# A minibinder for phosphohistidine phosphatase

The target is phosphohistidine phosphatase from Gammaproteobacteria.

Target sequence: MKMLTLVRHAKSSWKDPELSDFDRPLNKRGKRDLPLMAARLVDMNIQPDLILSSGARRAMATAELIAMEQDYSTDKIIEIPELYHARSETLINLLQSQSDHYRSILVVGHSPTLEMASFYLTQELIPKFPTSGVIQLALSITSWEEVAESCGTLERLDYPKLHP

Starting binder: QEISEEEFEELKEEAKERAEEGFDAVIELLKESGVASILIDILSDLFLDLIDDAEEDVDDVEDYAKVLDKKSRELVEEFVEYYF

Modelled complex:
Amino acid sequence: MKMLTLVRHAKSSWKDPELSDFDRPLNKRGKRDLPLMAARLVDMNIQPDLILSSGARRAMATAELIAMEQDYSTDKIIEIPELYHARSETLINLLQSQSDHYRSILVVGHSPTLEMASFYLTQELIPKFPTSGVIQLALSITSWEEVAESCGTLERLDYPKLHP
Amino acid sequence: QEISEEEFEELKEEAKERAEEGFDAVIELLKESGVASILIDILSDLFLDLIDDAEEDVDDVEDYAKVLDKKSRELVEEFVEYYF
């Protein structure tokens, strides 16, 4: 069994209209919500062997805080440029190429890529997936190359508004 | 002339309503084009995030209307590129 955790980046700021989308930082609400959700990942005993992230500033900032809370070295986060503006197939192919040494992979990315990948993997609809949202999937596979349609189940959906 | 806080909120609400009307029209066209309902739902949620971002980050009414217009068009354009 392999575990996959999908995290939508924390909320970013529009206060500087001259910044490109790629370079938008976290906003005040994102900085408030992310530590709470990172702590919940620890409480859920999510212990990723590998953290992959889109290269967007908001995604890397999200991945870095999650890694710090997990005692995962931030320099071992793998930046995946293709996850920015990606179709879900790109994420599926990326997972299929991963070493079987990894049992628990965490991916920080963007909507709609993450939701569509989750639906492909589980055939389960999720009602909402806001920023700092977490989807935890249990994949009924022994090798990452076996990642395919309907290979997993939705174990948990969590996000900041569930915990006021 | 300064406008009252109530007039300011009314103008923001009008800009939001115009953006919502434009977005709803796009949603209807996507449905007519056969776009899957899961994608429509995700796009709608992203539009709500866009409204929330503008409320949080943009303090001036003129800038609020411009940001909503710009960002909603960008959202739709990016979505269409991924679908088509």

All structures and binding outcomes here are computed, and none rests on experiment.

## Binder helix 2 and its neighbours

Problem: State whether I38H+L46E, in the binder's helix 2, is predicted to be favourable or unfavourable for binding.

Solution: Strongly unfavourable. In the parent sequence, I38 rests against target M116, F119 and L125, and L46 against target S111. The candidate cannot be placed reliably. Polar histidine may suit that greasy patch poorly, but either replacement could be responsible.

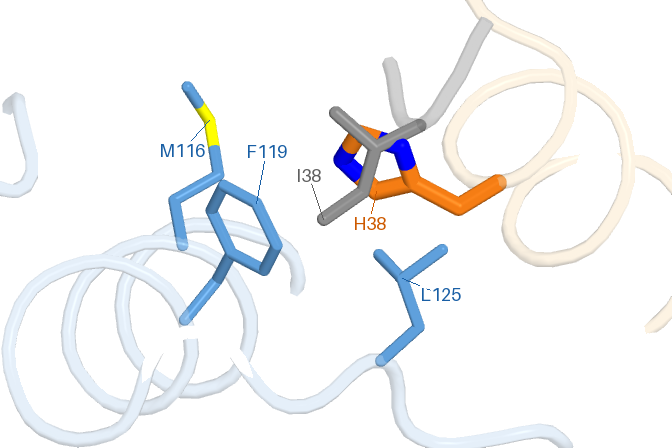
I38H near target M116, F119 and L125, with the old side chain gray, the new one orange and target residues blue. Throughout, dashed lines are the polar contacts of just the one model drawn; the text follows the consensus of the predictions, so the two can differ.

Problem: Would the L46N candidate be expected to outcompete the parent sequence?

Solution: Yes, plausibly it would. Leucine only leans on target S111, whereas asparagine hydrogen-bonds to both S111 and R8. Matching these polar groups probably outweighs the loss of binder D49's salt bridge to target R8. L46N is carried forward.

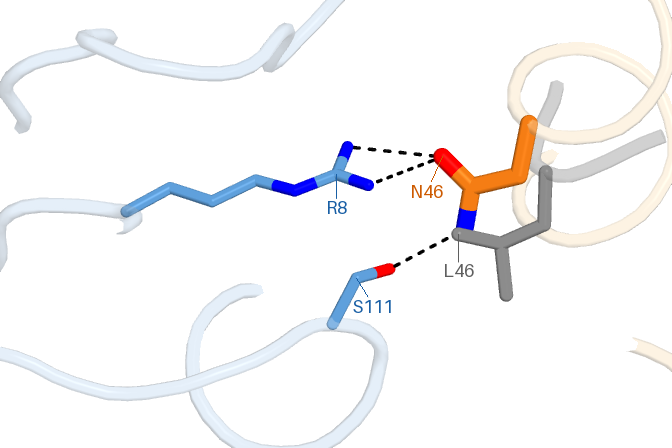
L46N with target R8 and S111.

Problem: Classify predicted binding after I38F+N46Q as increased, decreased or unchanged.

Solution: Sharply decreased, with no dependable bound arrangement. Phenylalanine enlarges the side chain facing target M116, while glutamine's extra length may spoil the hydrogen bonds to target R8 and S111. This candidate cannot separate the two effects.

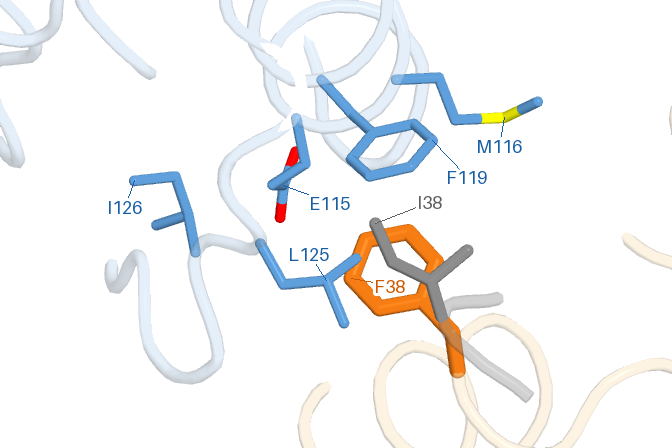
I38F with target E115, M116, F119, L125 and I126.

Problem: Does L50F+E78N, spanning helices 2 and 3, make the binder stick better in the model?

Solution: Yes, it greatly improves predicted binding. L50 has no lasting target contact, but F50 reaches target W14, an aromatic partner. N78 gives up E78's contact with target H85 but removes a negative charge near target D21. Either change could help, and both enter the parent sequence.

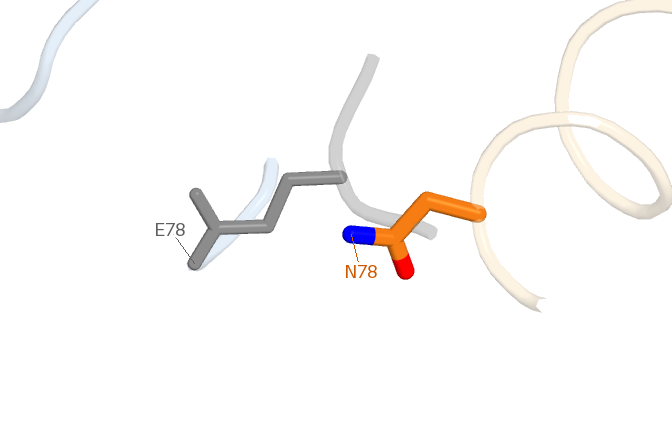
E78N, with the old binder overlaid on the new pose and no target residue close enough to draw.

Problem: Explain briefly how L39F+L43Y, in helix 2, changes predicted binding.

Solution: It erodes it severely. F39 keeps leucine's contacts with target P112 and M116, but Y43 loses L43's contact with P112. This surface may have too little room for the bulkier rings.

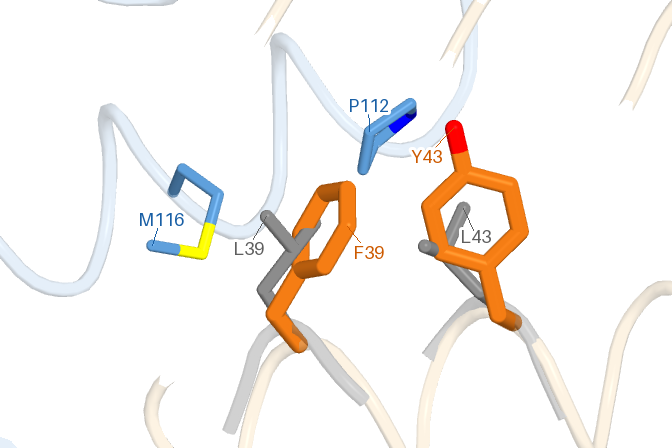
L39F+L43Y with target P112 and M116.

## The ends of binder helices 2 and 3

Problem: Is D57N+Y83Q predicted to be favourable or unfavourable?

Solution: Very unfavourable. D57 lies against target W14 and hydrogen-bonds to its backbone, while N57 merely grazes target K15 and N27. Q83 loses tyrosine's faint contact with target R87. A charged carboxylate may hold the backbone better than an amide, though neither replacement is tested alone.

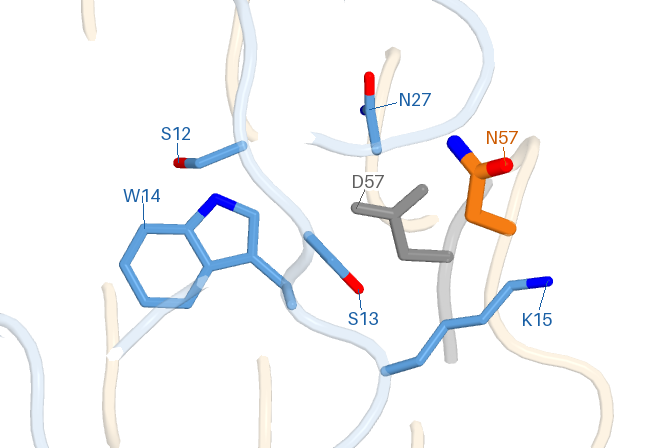
D57N with target S12, S13, W14, K15 and N27.

Problem: Would D53Y+V58A be expected to outcompete the parent sequence?

Solution: No, plausibly it would lose by far. Y53 still touches target K11 but cannot form aspartate's salt bridges to K11 and R29. In the adjoining binder loop, A58 loses valine's contact with target W14, and the whole binder shifts. Both losses could contribute.

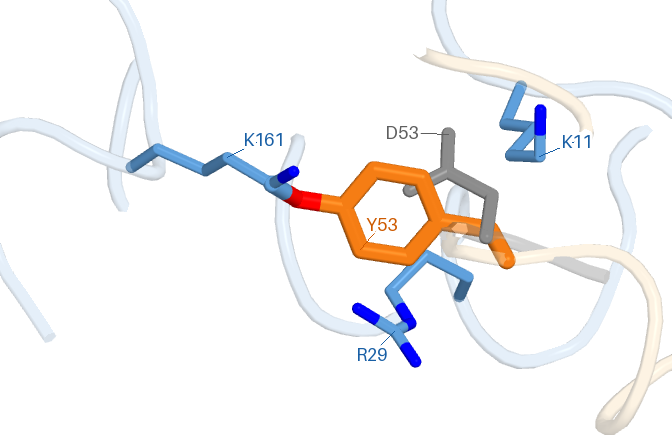
D53Y with target K11, R29 and K161, the old binder overlaid on the new pose.

Problem: Classify the effect of D57L+Y82Q on predicted binding.

Solution: Greatly decreased, and the model finds no convincing placement. Leucine cannot reproduce D57's hydrogen bond to the target W14 backbone. Glutamine removes the Y82 ring, which lies against target H85 and hydrogen-bonds to its backbone. Either loss might loosen the binder.

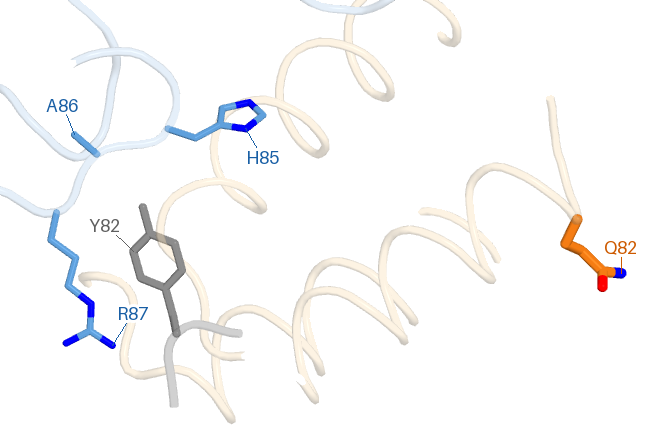
Y82Q with target H85, A86 and R87, the candidate overlaid on the earlier pose.

Problem: Does L39H+Y82R make the modelled binder stick better?

Solution: No, it makes predicted binding much worse. H39 keeps target M116 but loses P112. R82 still touches target H85 but lacks tyrosine's hydrogen bond to it. Polarity at position 39, or positive charge near target R87, may be costly.

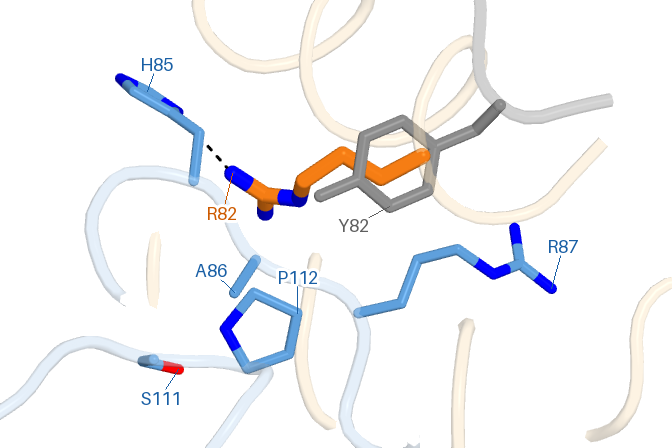
Y82R with target H85, A86, R87, S111 and P112.

Problem: How does S33K+Y82I, in helices 1 and 3, change predicted binding?

Solution: It leaves it about as is, and the parent sequence stays. Neither residue at position 33 engages the target. I82 keeps contact with target H85 but drops the hydrogen bonds to H85 and R87, suggesting that nonpolar contact can suffice here.

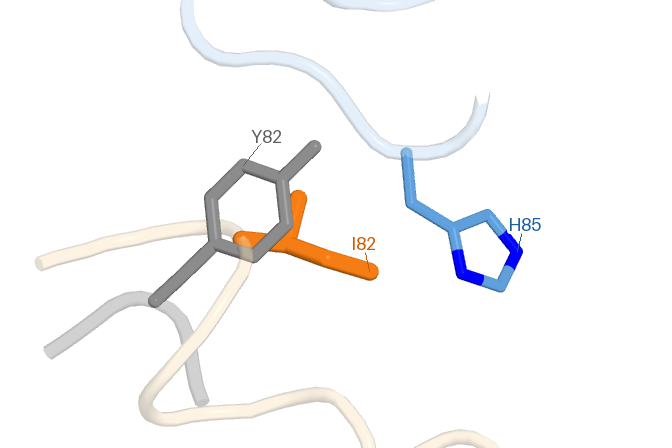
Y82I with target H85, the old binder overlaid on the new pose.

Problem: State whether F84L, at the binder's C-terminus, is predicted to be favourable or unfavourable.

Solution: Favourable. F84 has no lasting target contact and L84 only brushes target R87, which explains little. The benefit may be indirect: binder K71 gains contact with target P17 and a hydrogen bond to the target L19 backbone, although other contacts disappear. F84L is carried forward.

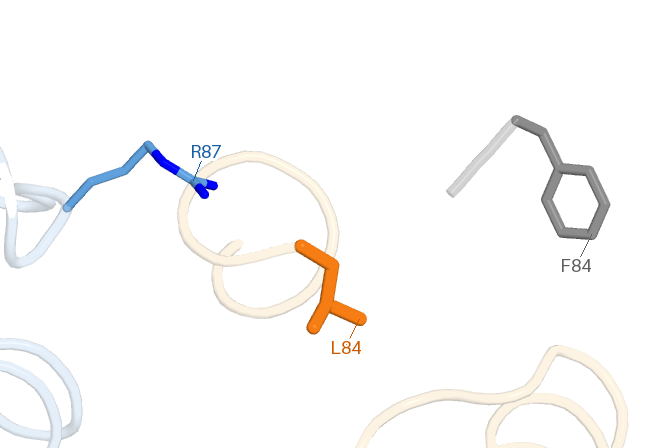
F84L with target R87, the old binder overlaid on the new pose.

Problem: Would Y64V+Y83V, both in helix 3, be expected to outcompete the parent sequence?

Solution: No, plausibly it would lose heavily. Y83 now nestles against target H85, A86 and P112, whereas the smaller valine only skims target R87. That lost coverage is a likely cause, but Y64V, which makes no steady target contact, could also disturb the binder's fold.

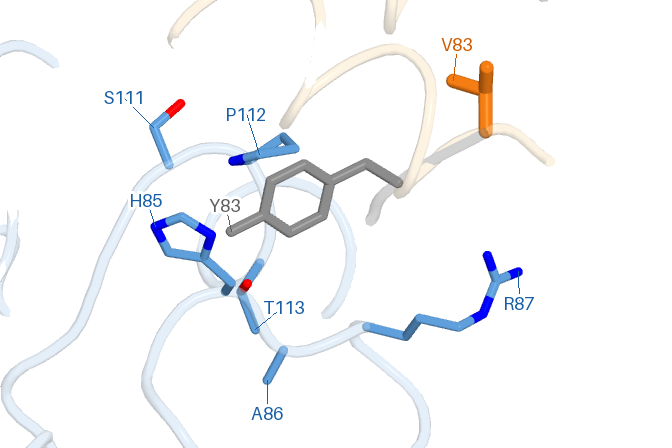
Y83V with target H85, A86, R87, S111, P112 and T113.

## Facing the target's nonpolar patch and loops

Problem: Classify predicted binding after I38W as increased, decreased or unchanged.

Solution: Essentially unchanged, so I38 stays. Tryptophan keeps target M116 and L125 and adds F119, without evident benefit. This tolerance of a large ring hints that N46Q was the greater liability in I38F+N46Q.

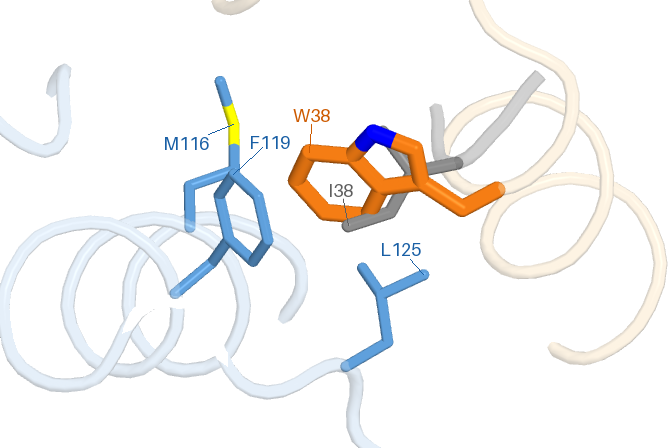
I38W with target M116, F119 and L125.

Problem: Does Q1H+V58L, at the N-terminus and in the loop after helix 2, make the modelled binder stick better?

Solution: No, it makes predicted binding worse. Position 1 stays off the interface. L58 keeps target K15 and adds W14, but binder D57 loses its hydrogen bond to target N27, and binder K71 lets go of target P17 and L19. The larger side chain may displace these neighbours.

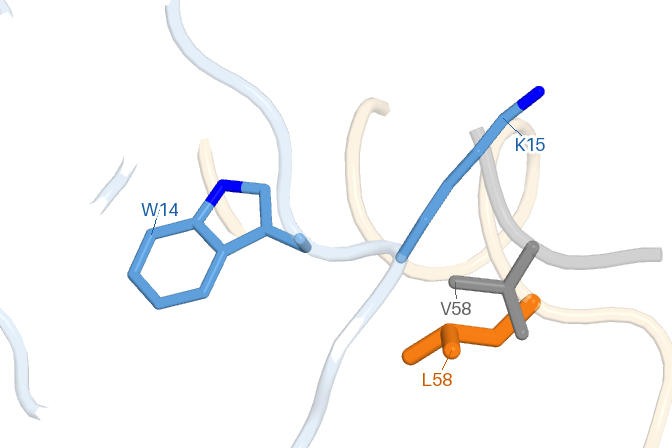
V58L with target W14 and K15.

Problem: Explain briefly how K71V, in helix 3, changes predicted binding.

Solution: It erodes it. Lysine lies along target W14 and P17 and hydrogen-bonds to the target L19 backbone. Valine retains only W14, presumably because it lacks both the reach and the amino group.

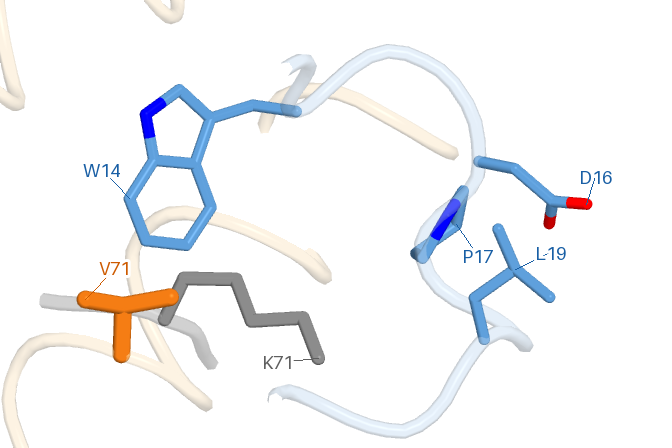
K71V with target W14, D16, P17 and L19.

Problem: Is E56D, in helix 2, predicted to be favourable or unfavourable?

Solution: Neither; it looks neutral, and E56 stays. The shorter aspartate loses the salt bridge to target R29, so that pairing appears to contribute little.

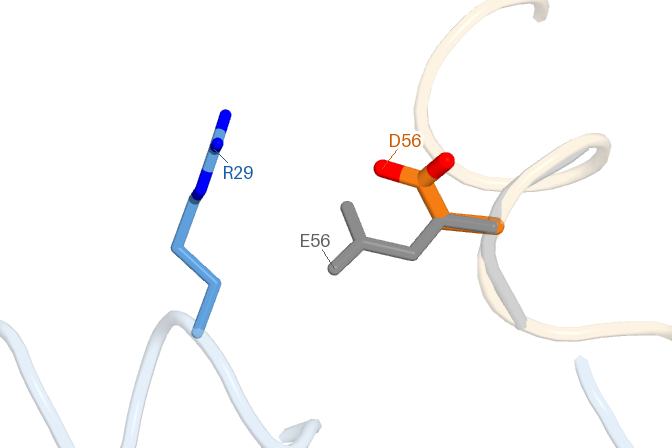
E56D with target R29.

## What the target wants

The best design carries L46N+L50F+E78N+F84L. Its modelled interface is confident, and it is predicted to bind far better than the starting binder.

Final binder: QEISEEEFEELKEEAKERAEEGFDAVIELLKESGVASILIDILSDNFLDFIDDAEEDVDDVEDYAKVLDKKSRELVENFVEYYL

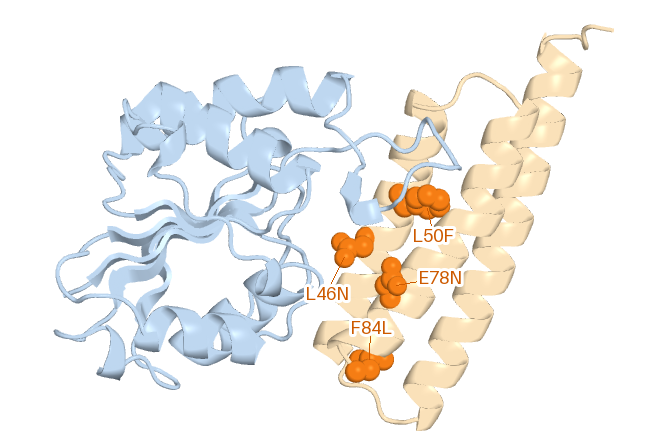
The final complex, with the target pale blue, the binder pale orange and side chains that differ from the start as orange spheres.

The predictions favour nonpolar binder residues at 38, 39 and 42, covering target P112, M116 and L125, with no gain from extra bulk. Beside them, N46 supplies a short amide for target R8 and S111. Around the target's K11–L19 loop, they favour aromatic F50, acidic D53 and D57, compact V58 and the long reach of K71. Near target H85, they favour uncharged N78, tyrosine or isoleucine at 82, the Y83 ring, and leucine over phenylalanine at 84.

The models argue against shortening K71 to valine. They also caution against glutamate or glutamine at 46, histidine at 38 or 39, aromatic rings at 39 and 43, and removing the acids at 53 and 57. Those warnings, like the support for F50, N78, V58 and Y83, come from paired replacements and are less certain for any one position.